# Editing a nanobody against a Mycobacterium ahvazicum thioesterase

The target, a thioesterase from Mycobacterium ahvazicum or possibly one domain of it: MNVVHYLDFGSDAADALVRRIGVDETYRAKRRLGLFTAEHHLRYYSELIKDDTVDVYARVLQRSAKVVHLMSFTVDRHRQRLSGTLEIVLVHVDLVRRRPEAIPADIAAGLDEHIGSSSRLGWVAPICGAMGVRP

The starting nanobody, numbered sequentially along its chain: QVKLEESGGGLVQAGGSLRLSCAASGRTSKFSFLGWFRQTPGKERELVAAIINSLGMAHYADSVKGRFTISRDNAKSTVYLQMNSLKPEDTAVYYCAARERGKRDLYWGPGTQVTVSS

Predicted complex (target, then binder):
């Protein structure tokens, strides 16, 4: 049983996504702001066997002034179907004051752009099969 | 090379507490995962708790939620498992485990025995 791989791969994909939007080491060091996980929910539908190849990708589902809702998808490459999902709620925080802080406009714009792009493409792939996990 | 070494195991009465430690060395800055598994004879190792990458995510098995707390001392490259309200079914060998980003295999410590008596 390798539930750790779902958690690890899913969080890596989510981290990579927020880094591409601009929330990376430089953002933390220079602006003293960051994203932290408040909640996560893992679902998996099959075990990954050692040496299984998977594709993992992440989507921004929505955001508020201080919160980002993400989902990562782990897809079994051989069977071309969803093996698991990791839903993640991130809170934007001021690292100095250690409390929630509004997402700056540049980061918010990046998140909103990604939400729009994902909505257009989400009907073609495993997302349609995974839409049943939406609240 | 990467080495993981557990400590803090032992015998404890049901309802008691233990704190496990895992000292990690070698390439620890590359870890995407650092956590704890446990194993009883004849069964596969099961994930107990883990800290996963820079998003600050902590994960717990359902059987230990609310009783166990995982934490990390980044300065010492050490991960801890605080185990409270221990039950006889928590009896197992506890293993520290780590994964480097981009690698599939886990590194394992030698394990530490935890025994919870009735």
């Amino acid at each position: 049983m390798n539930v750790v791989h779902y958690l690890d791969f899913g969080s890596d994909a989510a981290d990579a996504l927020v880094r591409r939007i601009g929330v990376d080491e430089t953002y933390r060091a220079k602006r003293r702001l960051g994203l932290f996980t408040a909640e996560h929910h893992l679902r998996y539908y099959s075990e990954l066997i050692k040496d299984d190849t998977v594709d993992v990708y992440a989507r921004v589902l929505q955001r508020s002034a201080k919160v980002v809702h993400l989902m990562s998808f782990t897809v079994d490459r051989h069977r071309q179907r969803l093996s698991g999902t990791l839903e993640i709620v991130l809170v934007h925080v001021d690292l100095v004051r250690r409390r929630p802080e509004a997402i700056p406009a540049d980061i918010a714009a990046g998140l909103d752009e990604h939400i729009g792009s994902s909505s257009r493409l989400g009907w073609v792939a495993p997302i349609c099969g995974a839409m049943g996990v939406r609240p | 090379q990467v080495k993981l070494e557990e400590s803090g195991g032992g015998l404890v009465q049901a309802g008691g507490s233990l704190r496990l430690s895992c000292a990690a060395s070698g390439r620890t800055s590359k870890f995407s995962f650092l956590g704890w598994f446990r194993q009883t004879p004849g069964k596969e190792r099961e994930l107990v708790a883990a800290i996963i990458n820079s998003l600050g995510m902590a994960h717990y098995a359902d059987s230990v939620k609310g009783r166990f707390t995982i934490s990390r001392d980044n300065a010492k490259s050490t991960v801890y498992l605080q185990m409270n309200s221990l039950k006889p079914e928590d009896t197992a060998v506890y293993y520290c485990a780590a994964r480097e980003r981009g690698k599939r295999d886990l590194y394992w410590g030698p394990g530490t025995q935890v025994t919870v008596s009735s």

All structures and effects on binding described here were computed, and none has been tested by experiment.

## Step 1

The edits F33I, L55G and R99P scored far below the starting design, which remained the template. No reliable pose emerged. In the template, CDR1's F33 lay against target V4, CDR2's L55 against target S11, D15 and L90, and CDR3's R99 formed salt bridges to target D8 and D12. Removing the leucine's bulk and the arginine's charge together probably cost too much.

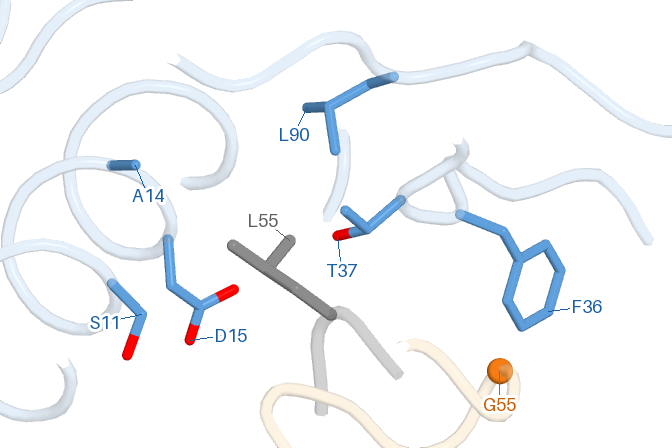
L55G overlaid on the template's pose near target S11, D15, T37 and L90, with the old side chain gray, the new residue orange and the target blue. In every panel, a dashed line is a polar contact in that particular model; some don't hold up in repeat predictions, and the text doesn't count them.

## Step 2

With I52L, N53I and M57P in CDR2, predicted affinity fell sharply, and the binder could not be placed with confidence. I52 had touched target L7, N53 had no lasting partner, and M57 had covered target T37, H40 and L86. Proline restricts the backbone and may have distorted the loop.

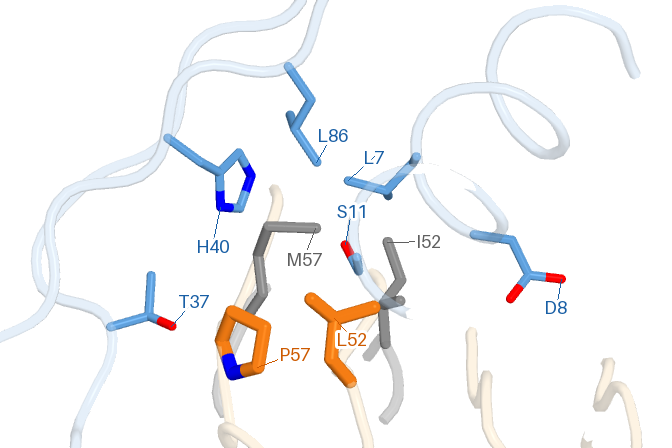
M57P and I52L with target L7, T37, H40 and L86.

## Step 3

F33W, A58L and R101N ranked about level with the template and were not kept. W33 met target V4 as phenylalanine had, and position 58 still only grazed target H40. N101 gave up the salt bridge to target D12, while binder L106 gained contact with target V4. Either the changes offset one another or each mattered little.

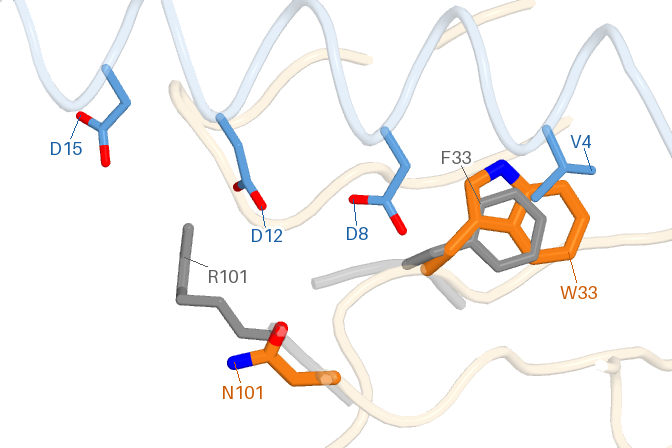
F33W and R101N with target V4, D8, D12 and D15.

## Step 4

Predicted affinity rose with I52L, A58I and D105W, and this variant became the template. L52 kept target L7 and also reached D8, whereas I58 remained peripheral and CDR3's W105 found no steady partner. Binder F33 gained target D8 and R101 added a salt bridge to target D15, although R104 lost a hydrogen bond to the backbone of target D52. Closer fitting along the target's helix may explain the gain, as might removing a negative charge near an acidic surface, but no edit was tested alone.

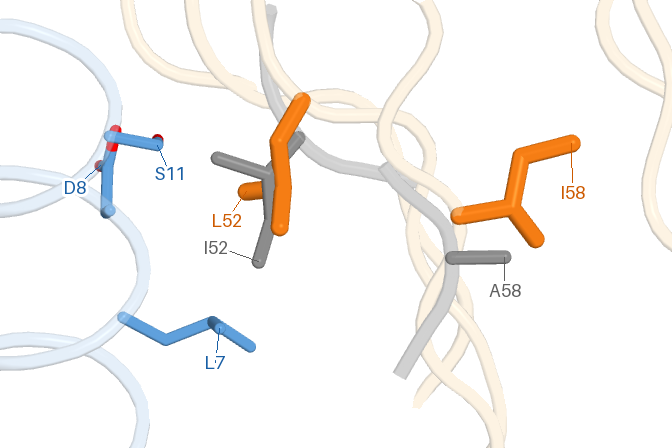
I52L and A58I with target L7, D8 and S11.

## Step 5

N53I, M57L and E100G ranked far worse than the template and gave no dependable pose. M57 had spanned target S11, T37, H40, L86 and I88, while N53 and E100 made little or no contact. N53I had also appeared in step 2, so this asparagine might support the loop's shape, though the contacts could not establish that.

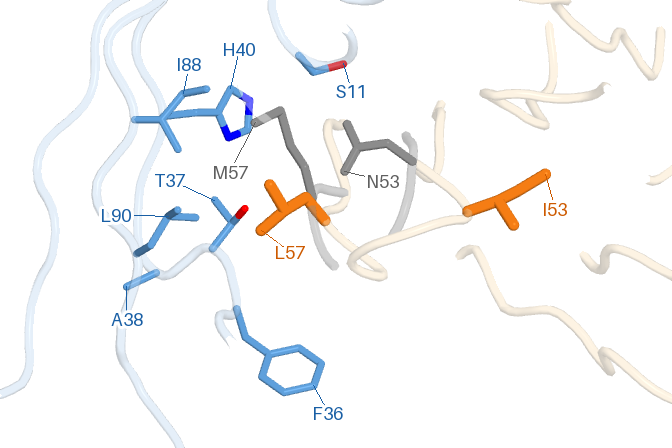
M57L and N53I overlaid on the template's pose near target S11, T37, H40 and I88.

## Step 6

The CDR2 edits L52Y, L55Y and M57I were expected to hurt badly. Y52 still met target L7 and D8, and Y55 kept the backbone hydrogen bonds to target T37 while adding one to the backbone of D15. However, I57 no longer reached target S11 or L86, and binder H59 lost its hydrogen bond to target H40. The bulky rings may have shifted the loop away from the target's strands.

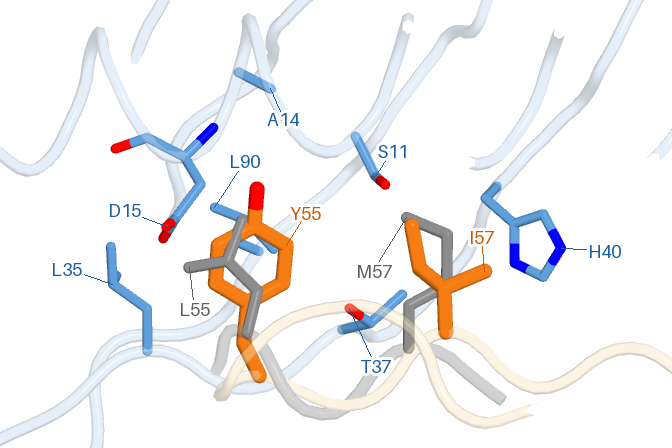
L55Y and M57I with target D15, L35, T37, H40 and L90.

## Step 7

I58Q, H59Y and R101N scored far below the template, with the binder's placement left uncertain. I58 had been marginal, but H59 had rested on target L7 and hydrogen-bonded to H40, and R101 had paired with target D12 and D15. Because R101N was tolerated in step 3, the larger ring at 59 was a plausible cause, although the template had changed since then.

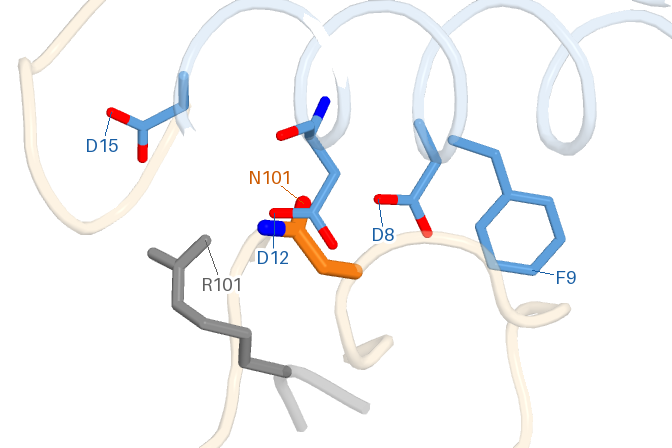
R101N overlaid on the template's pose near target D8, D12 and D15.

## Step 8

Predicted affinity dropped steeply after S32N, L52P and R104E, and modeling settled on no pose. S32 had hydrogen-bonded to target D8, L52 had lain against target L7 and D8, and R104 had only brushed target H5 and F9. Proline could have bent CDR2, and glutamate brought negative charge toward an acidic helix.

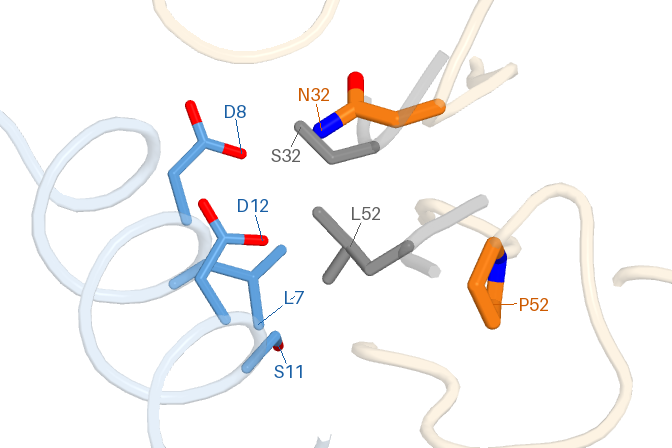
L52P and S32N with target L7, D8, S11 and D12.

## Step 9

L52Y with M57L ranked far worse, leaving the step 4 template in place. Y52 retained target L7 and D8, but binder F33 lost D8, and L57 touched only target T37 and H40. Step 6 had also combined Y52 with that loss at F33, suggesting that tyrosine crowded this part of the interface.

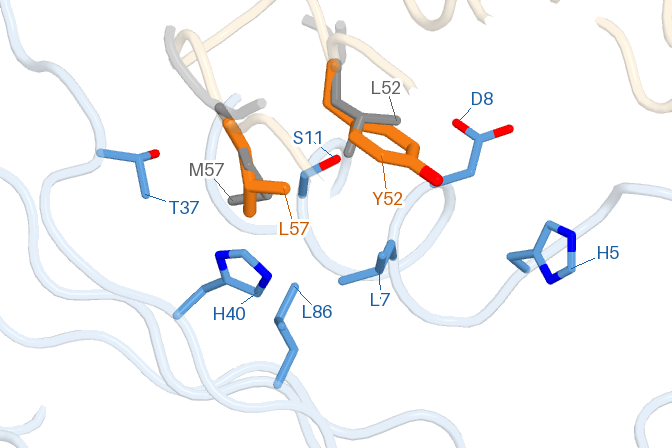
M57L and L52Y with target L7, D8, T37 and H40.

## Step 10

F33M with M57L scored above the template and replaced it. M33 met target L7 instead of V4 and D8, and L57 lay on target T37, H40 and I88, giving up S11 and L86. Nearby, binder L52 moved from target L7 and D8 to S11, L55 traded target D15 for V18, and framework L47 gained target V4. Flexible methionine may have let the hydrophobic side chains settle together. Since M57L also appeared in steps 5 and 9, those losses probably depended on its companion edits.

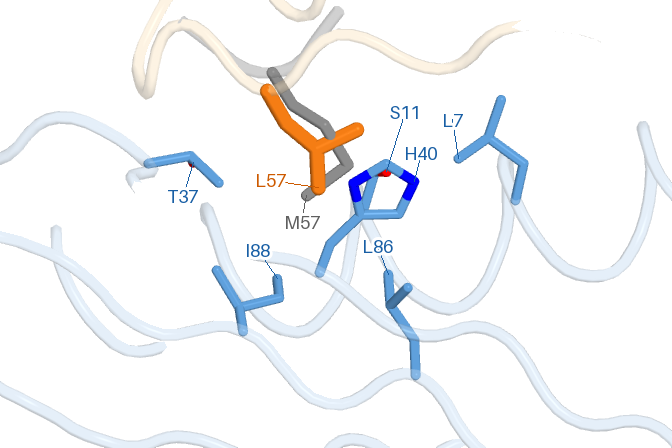
M57L with target T37, H40, L86 and I88.

## Step 11

M33Y, L57N and H59V were expected to hurt severely, and no trustworthy pose was found. M33 and H59 had both touched target L7, and L57 had covered target T37, H40 and I88. Polar asparagine probably suited that partly hydrophobic patch poorly, while valine could not reproduce H59's hydrogen bond to target H40.

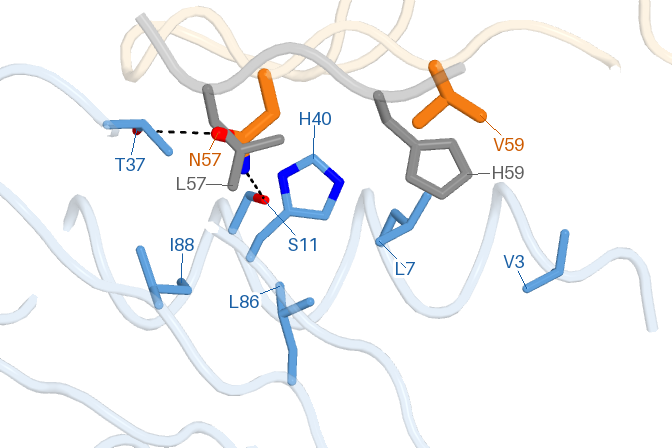
L57N and H59V with target L7, T37, H40 and I88.

## Step 12

S32F, L55M and L106R raised predicted affinity and were carried into a new template. Where S32 had only skimmed target D12, F32 lay across target S11, D12 and D15. M55 exchanged target V18 for D15, keeping A14, L90 and the backbone bonds to T37. R106 had no stable partner.

Binder R99 gained a hydrogen bond to the backbone of target D8, and R101 a salt bridge to target E25, while I58 lost a backbone bond to target H40 and R101 its packing on D12. Wider coverage of the helix and added positive charge were both plausible contributors.

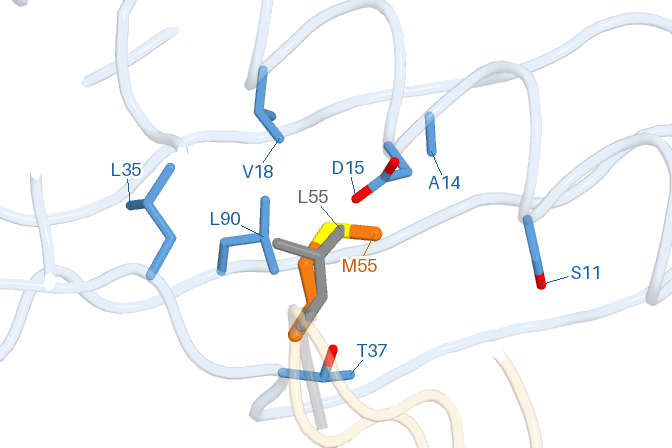
L55M with target A14, D15, V18, T37 and L90.

## Step 13

The combination of S54W, R101Y and G102N ranked far worse and yielded no convincing pose. S54 had hydrogen-bonded to target D15, R101 had paired with target D15 and E25, and G102's backbone had bonded to target D12. Larger side chains at 54 and 102 may have obstructed these close polar contacts just as the charge at 101 was removed.

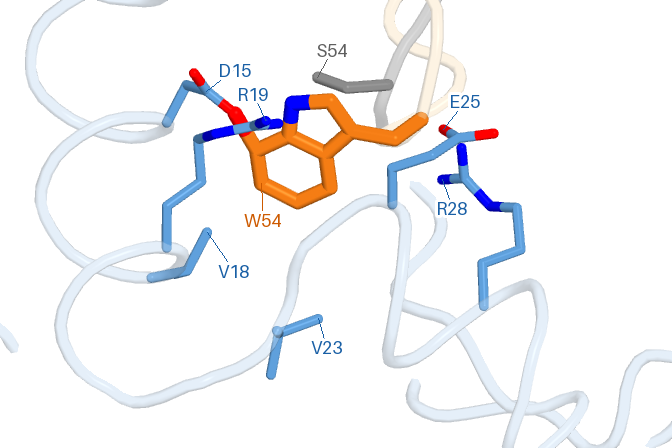
S54W with target D15, V18, R19, E25 and R28.

## Step 14

A50L, L57E and R101K sent predicted affinity far down, with no clear binding mode. A50 had sat at the edge of target L7, perhaps with little room for leucine. Lysine preserved the charge that had served target D15 and E25, but glutamate at 57 would have placed a charge beside hydrophobic target I88, a likely penalty.

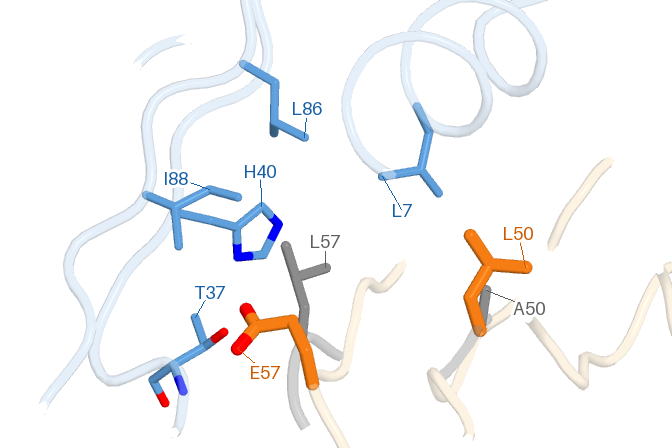
L57E and A50L overlaid on the template's pose near target L7, T37, H40 and I88.

## Step 15

F32V, S54T and M55D scored far below the template, and the pose was unresolved. Valine offered less surface than F32 had laid on the helix, and threonine added a branch to the serine that had bonded to target D15. Aspartate at 55 probably suited neither hydrophobic target A14 and L90 nor negatively charged D15.

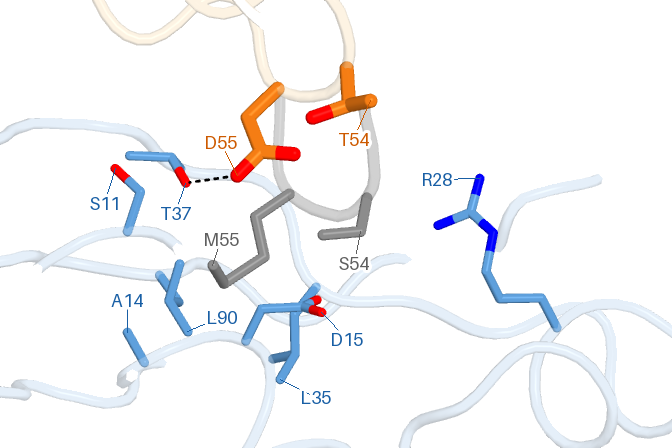
M55D and S54T with target A14, D15, T37 and L90.

## Step 16

L52I, S54A and L57D ranked far worse, again without a credible pose. L52 had touched target S11, but isoleucine had been workable there in the starting design. Likelier causes were the loss of S54's hydroxyl, which had bonded to target D15, and a charge replacing leucine beside target I88.

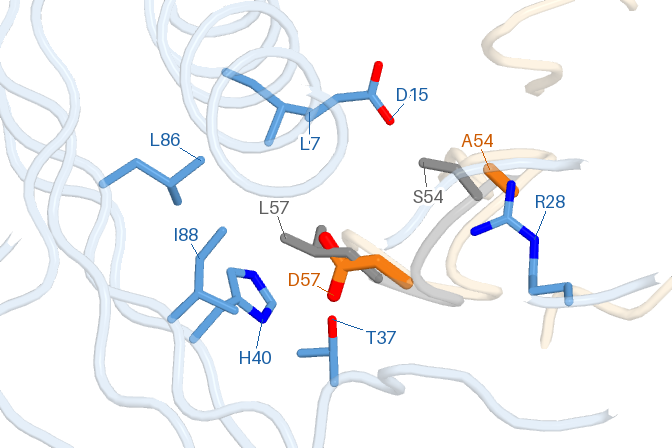
L57D and S54A overlaid on the template's pose near target D15, T37, H40 and I88.

## Step 17

Predicted affinity fell far with S54G, G56Q and I58S, and the binder's position was indeterminate. S54G removed the hydroxyl serving target D15. G56 and I58 had scarcely met target T37 and H40, respectively, so any effect there may have come through loop shape, since glycine permits turns that other residues resist.

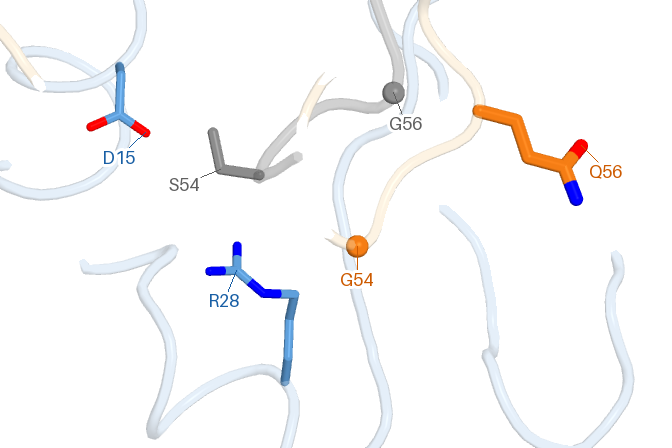
G56Q and S54G overlaid on the template's pose near target D15 and R28.

## Step 18

F32Y, G56N and R99E were expected to hurt greatly and produced no firm pose. Tyrosine added a hydroxyl to the ring lying on target S11, D12 and D15, and G56, next to target T37, was again replaced. The most evident mismatch was R99E, which likely turned attraction to target D8 and D12 into repulsion.

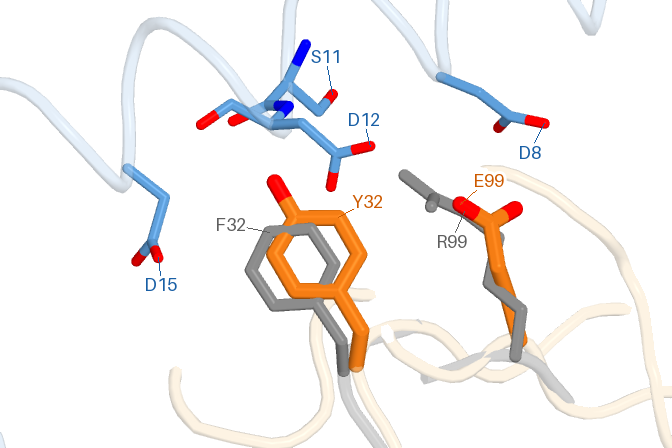
F32Y and R99E with target D8, S11, D12 and D15.

## What the predictions favor

The best design was the step 12 template, which ranked far better than the start and had a confidently modeled interface. It carried S32F, F33M, I52L, L55M, M57L, A58I, D105W and L106R.

Its sequence: QVKLEESGGGLVQAGGSLRLSCAASGRTSKFFMLGWFRQTPGKERELVAAILNSMGLIHYADSVKGRFTISRDNAKSTVYLQMNSLKPEDTAVYYCAARERGKRWRYWGPGTQVTVSS

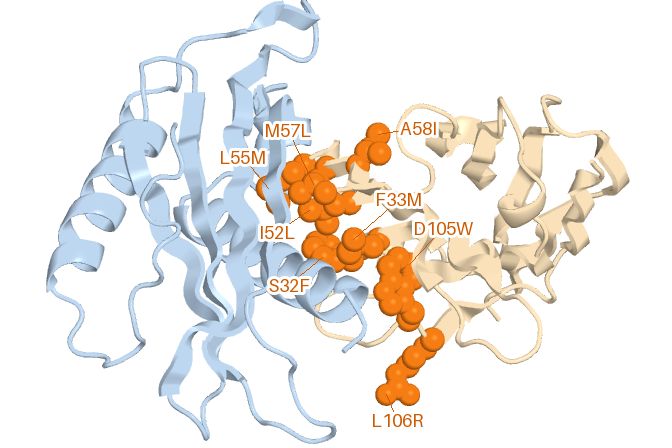
The final complex, with the target pale blue, the binder pale orange and side chains that differ from the start as orange spheres.

The predictions favored hydrophobic cover along the target's helix. Binder F32 lay over target S11, D12 and D15, M33 on L7, and L52 on S11. Framework F37 and L47 met target V4. W105, initially without a partner, ended up against target V4 and D8, hydrogen-bonding to the latter.

Toward the target's strands, the models preferred nonaromatic hydrophobic side chains: methionine at 55 against target L90, with its backbone bonded to T37, and leucine at 57 against target T37, H40 and I88. Binder H59 touched target L7 and L42 and hydrogen-bonded to H40.

The target's acidic residues were best matched by positive charges and hydrogen-bond donors. R99 paired with target D8 and D12, S54 with D15, and the G102 backbone with D12. R101 bridged target D15 and E25 despite lying near positively charged R19, though it had seemed dispensable in the starting design.

Because edits always came in groups, individual effects remained inferences. With that caution, the predictions argued against acidic residues at 55, 57 or 99, tyrosine at 52, proline in the contacting loops, and replacing N53, S54, G56 or H59.